Mutations at the interface of a nanobody and a hemerythrin-like protein

A tryptophan, flanked by lysines and a leucine, marks the largely helical site that this nanobody covers on a hemerythrin-like domain-containing protein from Alphaproteobacteria. All structures and binding effects described here are computed, and none is measured.

Target sequence: MDIYERIKKDHDDAREVMKKLKETTARAEKTRTELFTKFKLDMWAHHKVEEAVFYSYLRDDTKMSEDSYEALNEHHVANGLLEELDTFPVTSEEWGVKFGALSELIEHHMDEEEEDFFPKARKILSKEQADLIGDRFDARKKVVLAAIMPIDEDEVKAA

Starting nanobody: QVQLQESGGGLVQPGGSLRLSCAASGLTLSINVMSWYRQAPGKERELVATTLNVGGRTQYADSVKGRFTISRDNAKNTVSLQMNSLKPEDTAVYYCNLRLFYFSGDRNYWGQGTQVTVSS

Predicted starting complex, target first:
Amino acid sequence: MDIYERIKKDHDDAREVMKKLKETTARAEKTRTELFTKFKLDMWAHHKVEEAVFYSYLRDDTKMSEDSYEALNEHHVANGLLEELDTFPVTSEEWGVKFGALSELIEHHMDEEEEDFFPKARKILSKEQADLIGDRFDARKKVVLAAIMPIDEDEVKAA
Amino acid sequence: QVQLQESGGGLVQPGGSLRLSCAASGLTLSINVMSWYRQAPGKERELVATTLNVGGRTQYADSVKGRFTISRDNAKNTVSLQMNSLKPEDTAVYYCNLRLFYFSGDRNYWGQGTQVTVSS
């Protein structure tokens, strides 16, 4: 999978989880808690990996330096709203309204990335480079996710 | 602020059972890992069991597999450790640990510990 297909796969997974969350009511506390915590893990990993292997690669090219910083700022805003939502009960009206606004912001970011950022990146990156960055995305995501569970010191050092 | 309270320790005969509990207060709905560690006198603290609040993933130290079961109640922010078939080697202070994962960094919290003694 090249980097564009790989990122779009994560975006489609996020769209599905956001849709399910928007379909819940405040009465669905268990379902909201499970879906929202999954959504946060998915977005946490996606943002960290995308920034590390995709945006960093393009940021040093002056043609996409501004686009890359804009994308980073959009991640920063989304990350802040995700963490702010941690302070509200999922059963509160405030949570529901804030999640709705966050969802619109994330969907807009993902749409603009796929429709505008990717075509620009294709003019800079060869197919071979896009394939390599896609492989790096997969490898980096495994490392990022593995770091969440505590592992004994010998297992950590062996990696 | 986040605080952890362990309970359920005590004295038990070899082959017996205990259930440890850890309640977290002040916890937000963050990505988190709750774990049990133990420390015997003169030894380093070691991981016993761990669980992630996403996907139900668990891990156990080899020395407790099949005997200990970690479970969590996310609604109550409580993790439990069911300890069966206890051995003198399980004698230690058991600590609850919480790791929270934020985009800005992770946070790490420890309980005060609860003593488990298997046959004095």
């Amino acid at each position: 999978m090249d980097i564009y297909e790989r990122i779009k796969k994560d975006h489609d997974d996020a769209r599905e989880v956001m849709k399910k969350l928007k379909e819940t009511t405040a009465r669905a506390e268990k379902t909201r808690t499970e879906l929202f915590t999954k959504f946060k893990l998915d977005m946490w990993a996606h943002h960290k990996v995308e920034e590390a292997v995709f945006y960093s690669y393009l940021r040093d090219d002056t043609k996409m330096s501004e686009d890359s910083y804009e994308a980073l700022n959009e991640h920063h805003v989304a990350n802040g709203l995700l963490e702010e939502l941690d302070t509200f009960p999922v059963t509160s009206e405030e949570w529901g309204v804030k999640f709705g606004a966050l969802s619109e912001l994330i969907e807009h970011h993902m749409d603009e990335e796929e429709e505008d950022f990717f075509p620009k990146a294709r003019k800079i990156l060869s197919k071979e480079q896009a394939d390599l960055i896609g492989d790096r995305f997969d490898a980096r995501k495994k490392v990022v996710l593995a770091a969440i569970m505590p592992i004994d010191e010998d297992e950590v050092k062996a990696a | 602020q986040v605080q952890l309270q362990e309970s359920g320790g005590g004295l038990v005969q070899p082959g017996g059972s205990l259930r440890l509990s850890c309640a977290a207060s002040g916890l937000t709905l963050s990505i988190n890992v709750m774990s049990w560690y133990r420390q015997a006198p003169g030894k380093e603290r070691e991981l016993v069991a761990t669980t992630l609040n996403v996907g139900g993933r668990t891990q156990y130290a080899d020395s407790v597999k099949g005997r200990f079961t970690i479970s969590r109640d996310n609604a109550k922010n409580t993790v439990s450790l069911q300890m069966n078939s206890l051995k003198p080697e399980d004698t230690a202070v058991y600590y609850c640990n919480l790791r929270l994962f934020y985009f800005s960094g992770d946070r790490n919290y420890w309980g005060q510990g609860t003593q488990v003694t298997v046959s004095s």

Numbering runs sequentially along each chain rather than by an antibody scheme. Every mutation is in the binder, and each variant is built on and compared with the running best, initially the starting nanobody.

The first variant combines I31R in CDR1 with L52V in CDR2. Ile31 rests against target Lys40, Leu41 and Trp44, while Leu52 grazes target Ile148 and Met149. There is reason to expect that the pair makes binding much weaker. No reliable pose emerges. Arginine may fit poorly among nonpolar groups beside a lysine, although L52V could also contribute.

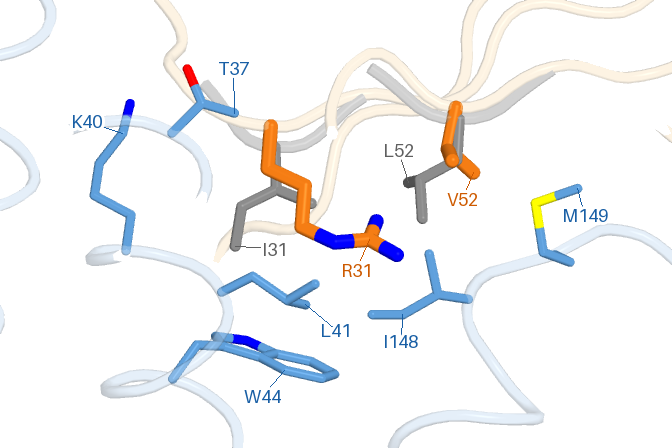
I31R and L52V overlaid on the earlier pose near target Lys40, Trp44 and Ile148, with old side chains gray, new ones orange and target residues blue. Only one of the repeated predictions is pictured each time, with dashes for its possible hydrogen bonds; a bond that most other predictions lack is treated as absent in the text.

T28Y in CDR1 is paired with F101M in CDR3. Thr28 lightly contacts target Asp86, and Phe101 lies against target Ile148. The predicted outcome for engagement of the target is a loss. The binder's placement becomes uncertain, leaving the two effects unresolved.

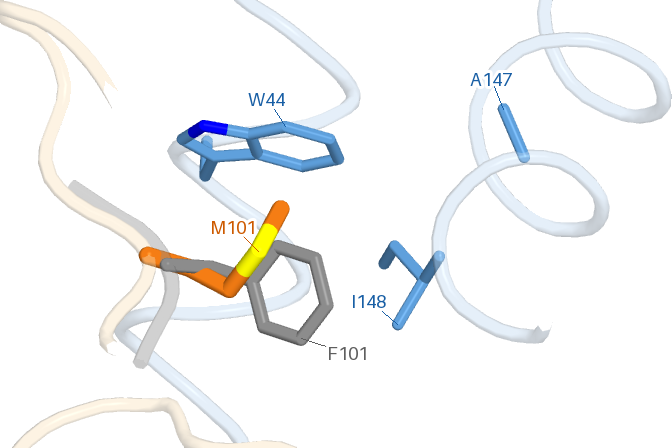
F101M with target Trp44, Ala147 and Ile148.

Y102L replaces a CDR3 ring that leans on target Glu83. It appears to have no appreciable effect on predicted binding. Leucine only brushes target Trp44 and Glu83, while binder Ser104 gains a backbone hydrogen bond to Glu83, which may offset the reduced packing.

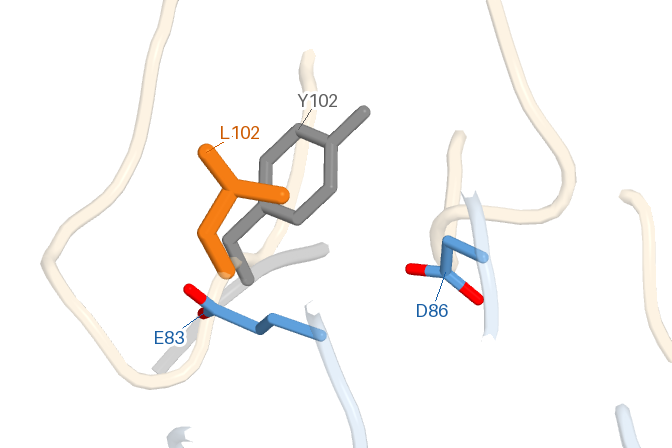
Y102L with target Glu83 and Asp86.

R99Y and F101L both alter CDR3, where Arg99 skims target Ala147 through Pro150 and Phe101 meets Ile148. The computed binding outlook is strongly negative. The complex cannot be placed reliably, so the lost charge and the smaller side chain at 101 both remain possible causes.

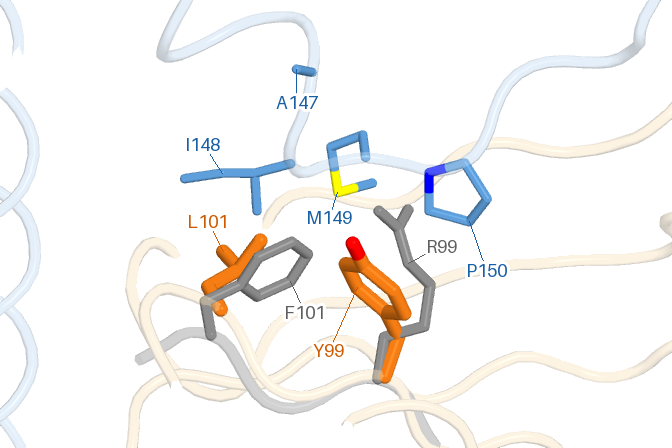
R99Y and F101L overlaid on the earlier pose beside target Ala147 through Pro150.

S30K lengthens a CDR1 residue in marginal contact with target Lys40 and Asp86. In this mutant, predicted binding is diminished. No dependable pose is found. Repulsion from Lys40 may outweigh any attraction to Asp86.

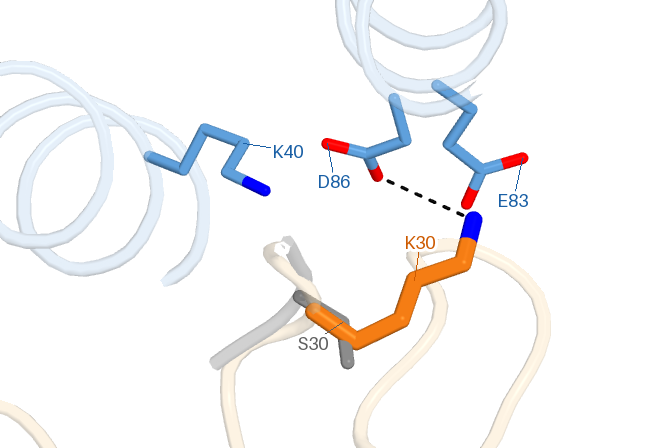
S30K with target Lys40, Glu83 and Asp86.

R99M changes only the arginine at the edge of target Ala147 through Pro150. With it in place, the binder is predicted to underperform the running best. The pose is unresolved. Methionine retains a long flexible chain, suggesting that the charged, hydrogen-bonding tip matters more than its faint contacts imply.

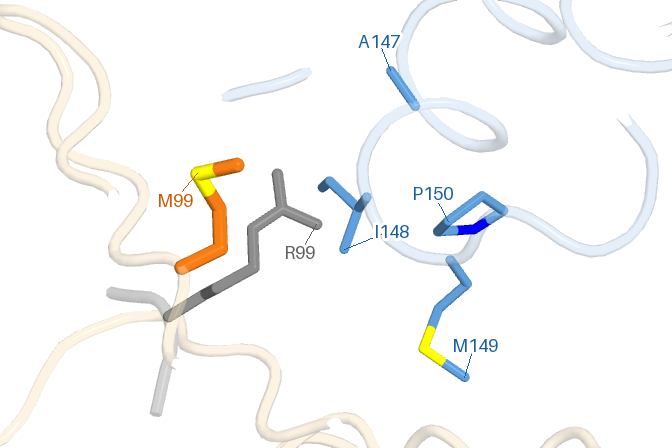
R99M with target Ala147 through Pro150.

I31H and N53V replace the isoleucine against target Lys40, Leu41 and Trp44 and a CDR2 asparagine that just reaches target Thr37. Together they are expected to make binding much weaker. No clear binding mode results. A polar ring may be a poor substitute for isoleucine's nonpolar packing, but N53V is not excluded as the cause.

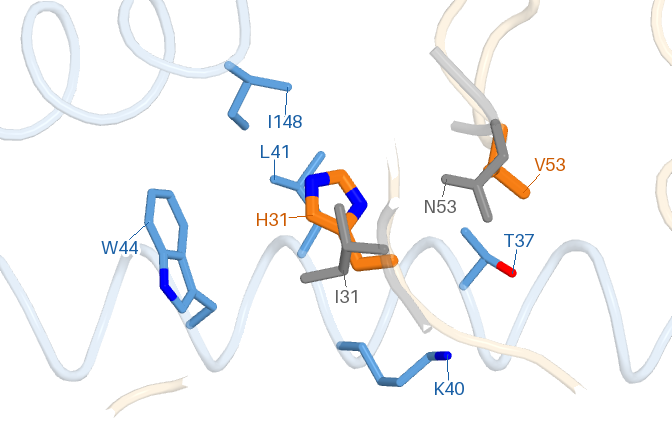
I31H and N53V with target Thr37, Lys40, Leu41 and Trp44.

S30H accompanies T50I in CDR2. Ser30 sits at the fringe of target Lys40 and Asp86, and Thr50 lies against target Met149 and Pro150. The modelled outcome is a loss of engagement. Without a trustworthy pose, crowding by either larger side chain is only a conjecture.

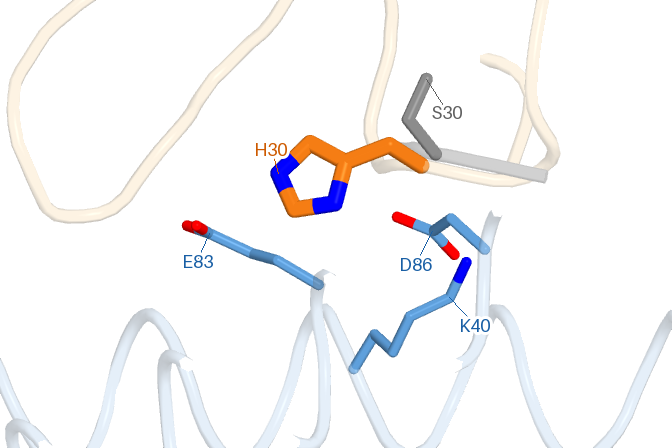
S30H with target Lys40, Glu83 and Asp86.

S35I enlarges a CDR1 serine that grazes target Pro150. It appears to leave predicted binding about the same. Isoleucine makes no persistent contact with the target, and binder Ser104 gains a backbone hydrogen bond to target Glu83. The position seems too peripheral to reward a nonpolar side chain.

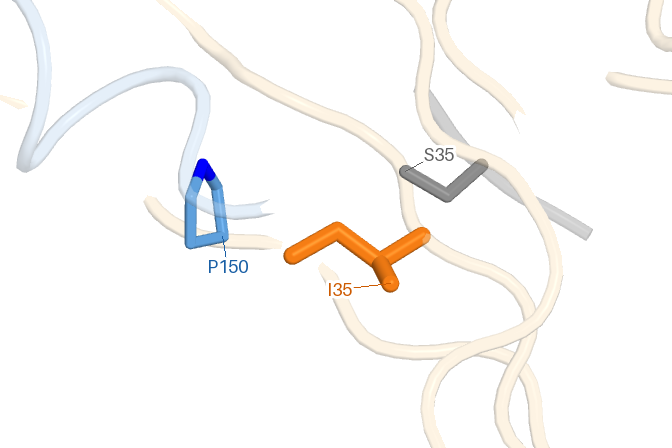
S35I with target Pro150.

T51M and R57T both lie in CDR2, where Thr51 brushes target Met149 and Arg57 rests on it. The predicted binding outlook is neutral. Met51 has no lasting contact, Thr57 only just reaches Met149, and binder Gln59 loses its packing there. This rim of the interface apparently tolerates some loosening.

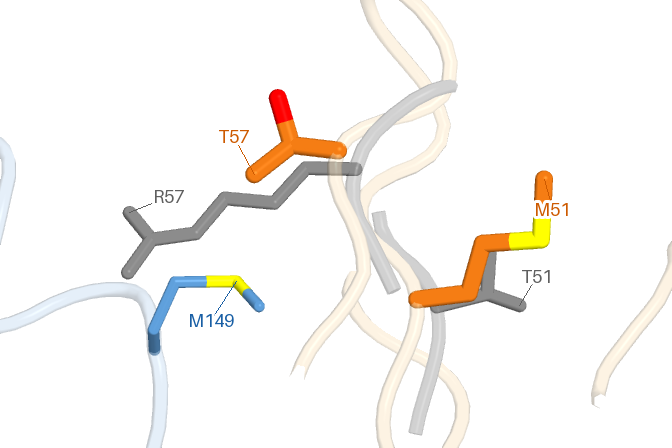
T51M and R57T with target Met149.

F103Y adds a hydroxyl to the CDR3 ring that contacts target Met43, Trp44, Asn79, Leu82 and Glu83 and hydrogen-bonds to Glu83 through the backbone. Predicted binding of this mutant is enhanced, and it becomes the running best. Tyr103 now lies against target Glu51, His75, His76 and Asn79. It donates or accepts hydrogen bonds with Glu51 and, through the backbone, with target Lys48 and Glu83. The hydroxyl probably lets the ring settle among polar groups that phenylalanine cannot satisfy.

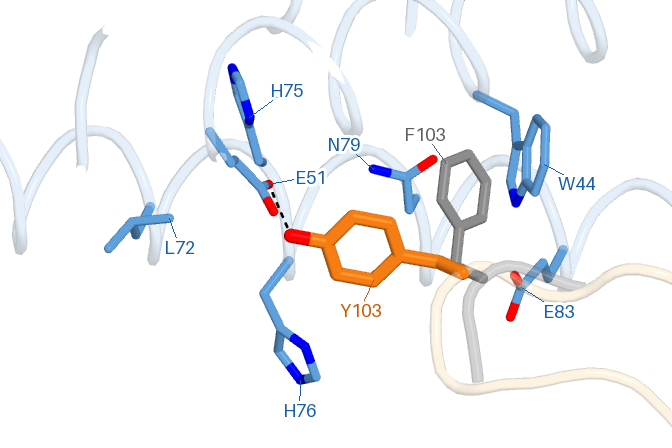
F103Y with target Trp44, Glu51, His75, His76, Asn79 and Glu83.

L29F in CDR1 is combined with Y102L. Leu29 contacts target Thr33 and Thr37, with a backbone hydrogen bond to Lys40. Tyr102 leans on target Glu83 and now has a backbone hydrogen bond to Trp44. With both mutations, the binder is predicted to fall far short of the running best. Its pose is uncertain. The earlier tolerance of Y102L casts suspicion on L29F, but that result predates Tyr103, which may make the neighboring ring more important.

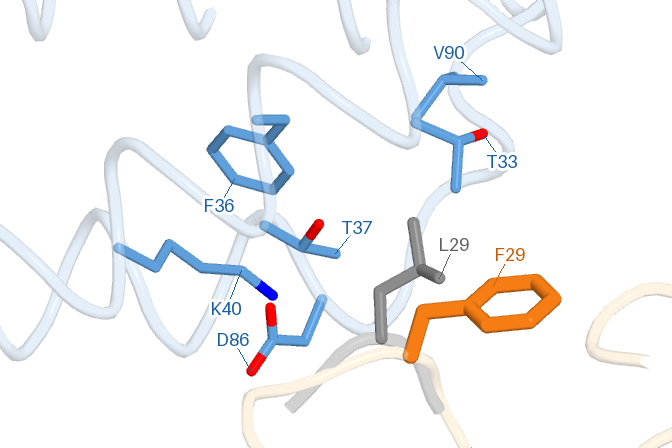
L29F overlaid on the earlier pose near target Thr33, Phe36, Lys40 and Val90.

F101I and R107S are both in CDR3. Phe101 lies against target Trp44 and Ile148, whereas Arg107 has no consistent contact. There is reason to expect that the pair makes binding stronger, and both are carried forward. Ile101 keeps the Trp44 contact, and Ser107 stays clear of the target. Binder Val33 gains packing with target Met149, and binder Leu52 with Ile148, while binder Arg99 hydrogen-bonds to the Ile148 backbone. A smaller residue at 101 may let these neighbors approach, although neither mutation is tested alone.

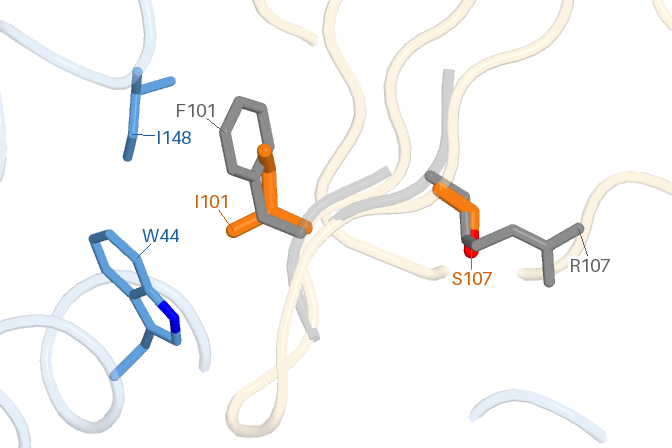
F101I and R107S with target Trp44 and Ile148.

L29Y and S30Q change adjacent CDR1 residues. Leu29 now contacts target Thr33 and Phe36 and keeps its backbone bond to Lys40, while Ser30 grazes Lys40 and Asp86. The predicted outcome is an improvement, and the pair joins the running best. Tyr29 retains those contacts, extends to target Asp86, Pro89 and Val90, and hydrogen-bonds to the Val90 backbone. Gln30 remains peripheral. Binder Thr28 trades packing on Asp86 for a hydrogen bond to its backbone. Binder Tyr103 gains contact with target Trp44 but loses a hydrogen bond to His76, and binder Leu52 loses its Ile148 packing. The tyrosine hydroxyl, which phenylalanine lacks, plausibly anchors the ring, but a contribution from Gln30 is possible.

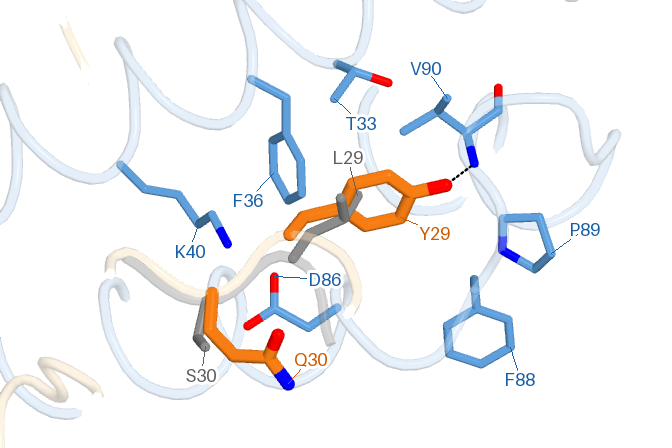
L29Y and S30Q with target Thr33, Phe36, Lys40, Asp86, Pro89 and Val90.

R99L replaces an arginine that now rests on target Ile148 and hydrogen-bonds to the backbones of Ala147 and Ile148. It appears to impair predicted binding severely. No credible pose remains. Like methionine, leucine cannot donate side-chain hydrogen bonds to backbone carbonyls, which probably explains the loss.

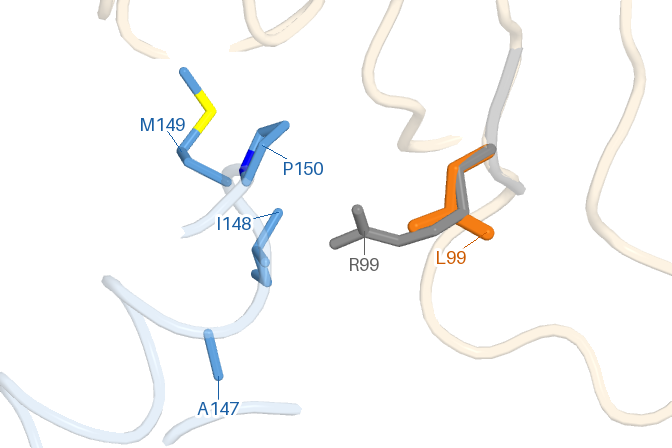
R99L overlaid on the earlier pose beside target Ala147 through Pro150.

T28G is paired with R57K. Thr28 hydrogen-bonds to the backbone of target Asp86, and Arg57 now bonds to the backbone of target Leu145 while lying against Met149. The computed binding outlook is negative. Gly28 and Lys57 retain only glancing contacts, with Asp86 and Met149 respectively. Either lost hydrogen bond could be responsible, though an earlier design tolerated threonine at 57.

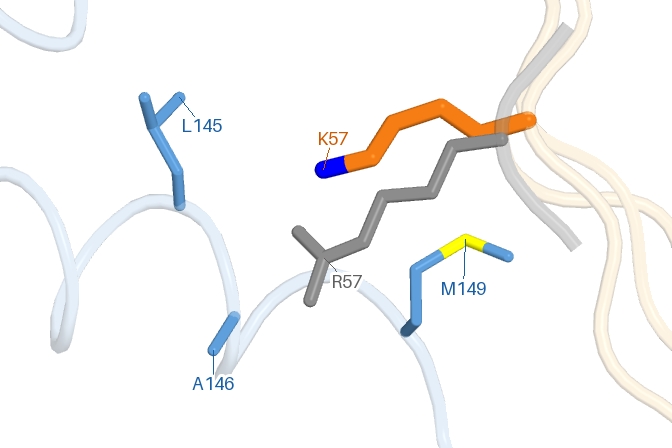
R57K with target Leu145, Ala146 and Met149.

I31T and Y102W replace the isoleucine against target Lys40 and Leu41 and the tyrosine against target Glu83. Predicted binding of the double mutant is greatly diminished. The pose is indeterminate. Reduced nonpolar surface at 31 or excess bulk at 102 could each account for this.

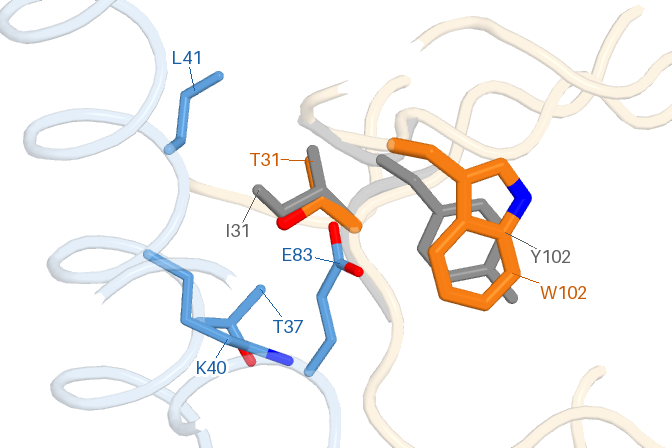
I31T and Y102W with target Thr37, Lys40, Leu41 and Glu83.

T28L is combined with I31T, altering the threonine bonded to target Asp86 and the isoleucine against target Lys40 and Leu41. With both in place, the binder is predicted to underperform the running best by a wide margin. Leu28 makes no sustained contact. Thr31 meets target Thr37 and Leu41 and hydrogen-bonds to Lys40, but this apparently cannot make up for the lost bond at 28, the lost isoleucine, or both.

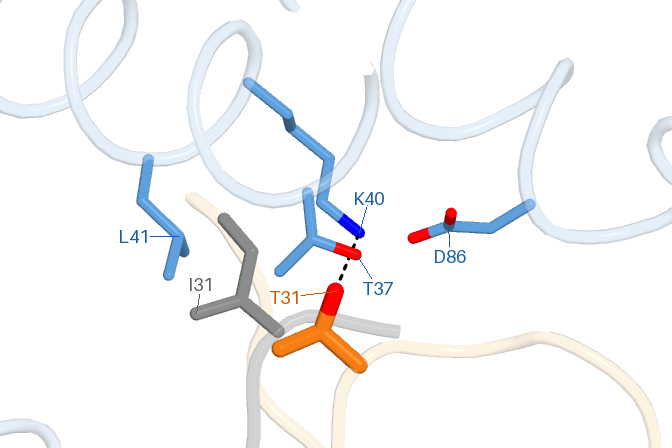
I31T with target Thr37, Lys40, Leu41 and Asp86.

The best design overall carries L29Y, S30Q, F101I, F103Y and R107S. It is predicted to bind far better than the starting nanobody, with moderate confidence in the modelled interface.

Final sequence: QVQLQESGGGLVQPGGSLRLSCAASGLTYQINVMSWYRQAPGKERELVATTLNVGGRTQYADSVKGRFTISRDNAKNTVSLQMNSLKPEDTAVYYCNLRLIYYSGDSNYWGQGTQVTVSS

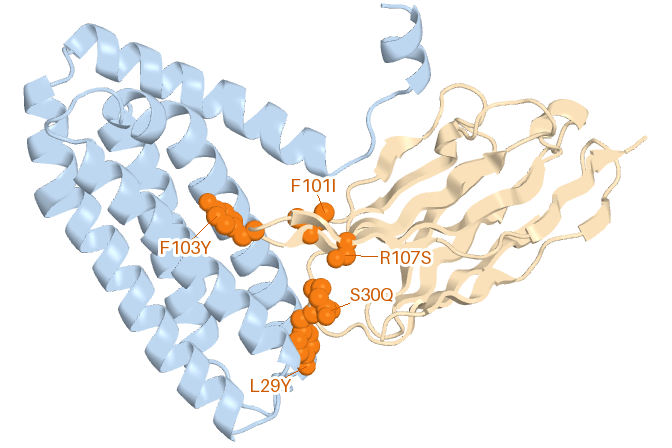
The final complex, with the target pale blue, the binder pale orange and side chains that differ from the start as orange spheres.

For this target, the predictions favor binder side chains that combine packing with a hydrogen bond. Tyrosine at 103 suits the polar surface around target Glu51, His75 and His76, and tyrosine at 29 spans target Phe36 to Val90. Arginine at 99 engages the backbone of target Ala147 and Ile148, and threonine at 28 that of Asp86.

Between these anchors, the favored residues are compact and nonpolar: isoleucine at 31 against target Lys40 and Leu41, and isoleucine at 101 against target Trp44 and Ile148. Binder Val33, Leu47, Thr50 and Gln59 cover target Met149 and Pro150, and binder Val54 meets target Thr37, Lys38 and Leu41. Framework Glu44 of the binder forms a salt bridge with target Lys157. These supporting contacts are largely untested.

The predictions argue against nonpolar replacements at binder position 99 and against lysine at 30. They also disfavor polar or charged residues at 31 and removal of Thr28, although that evidence comes only from paired mutations. The changes tried at binder positions 35, 51 and 57 offer no predicted gain.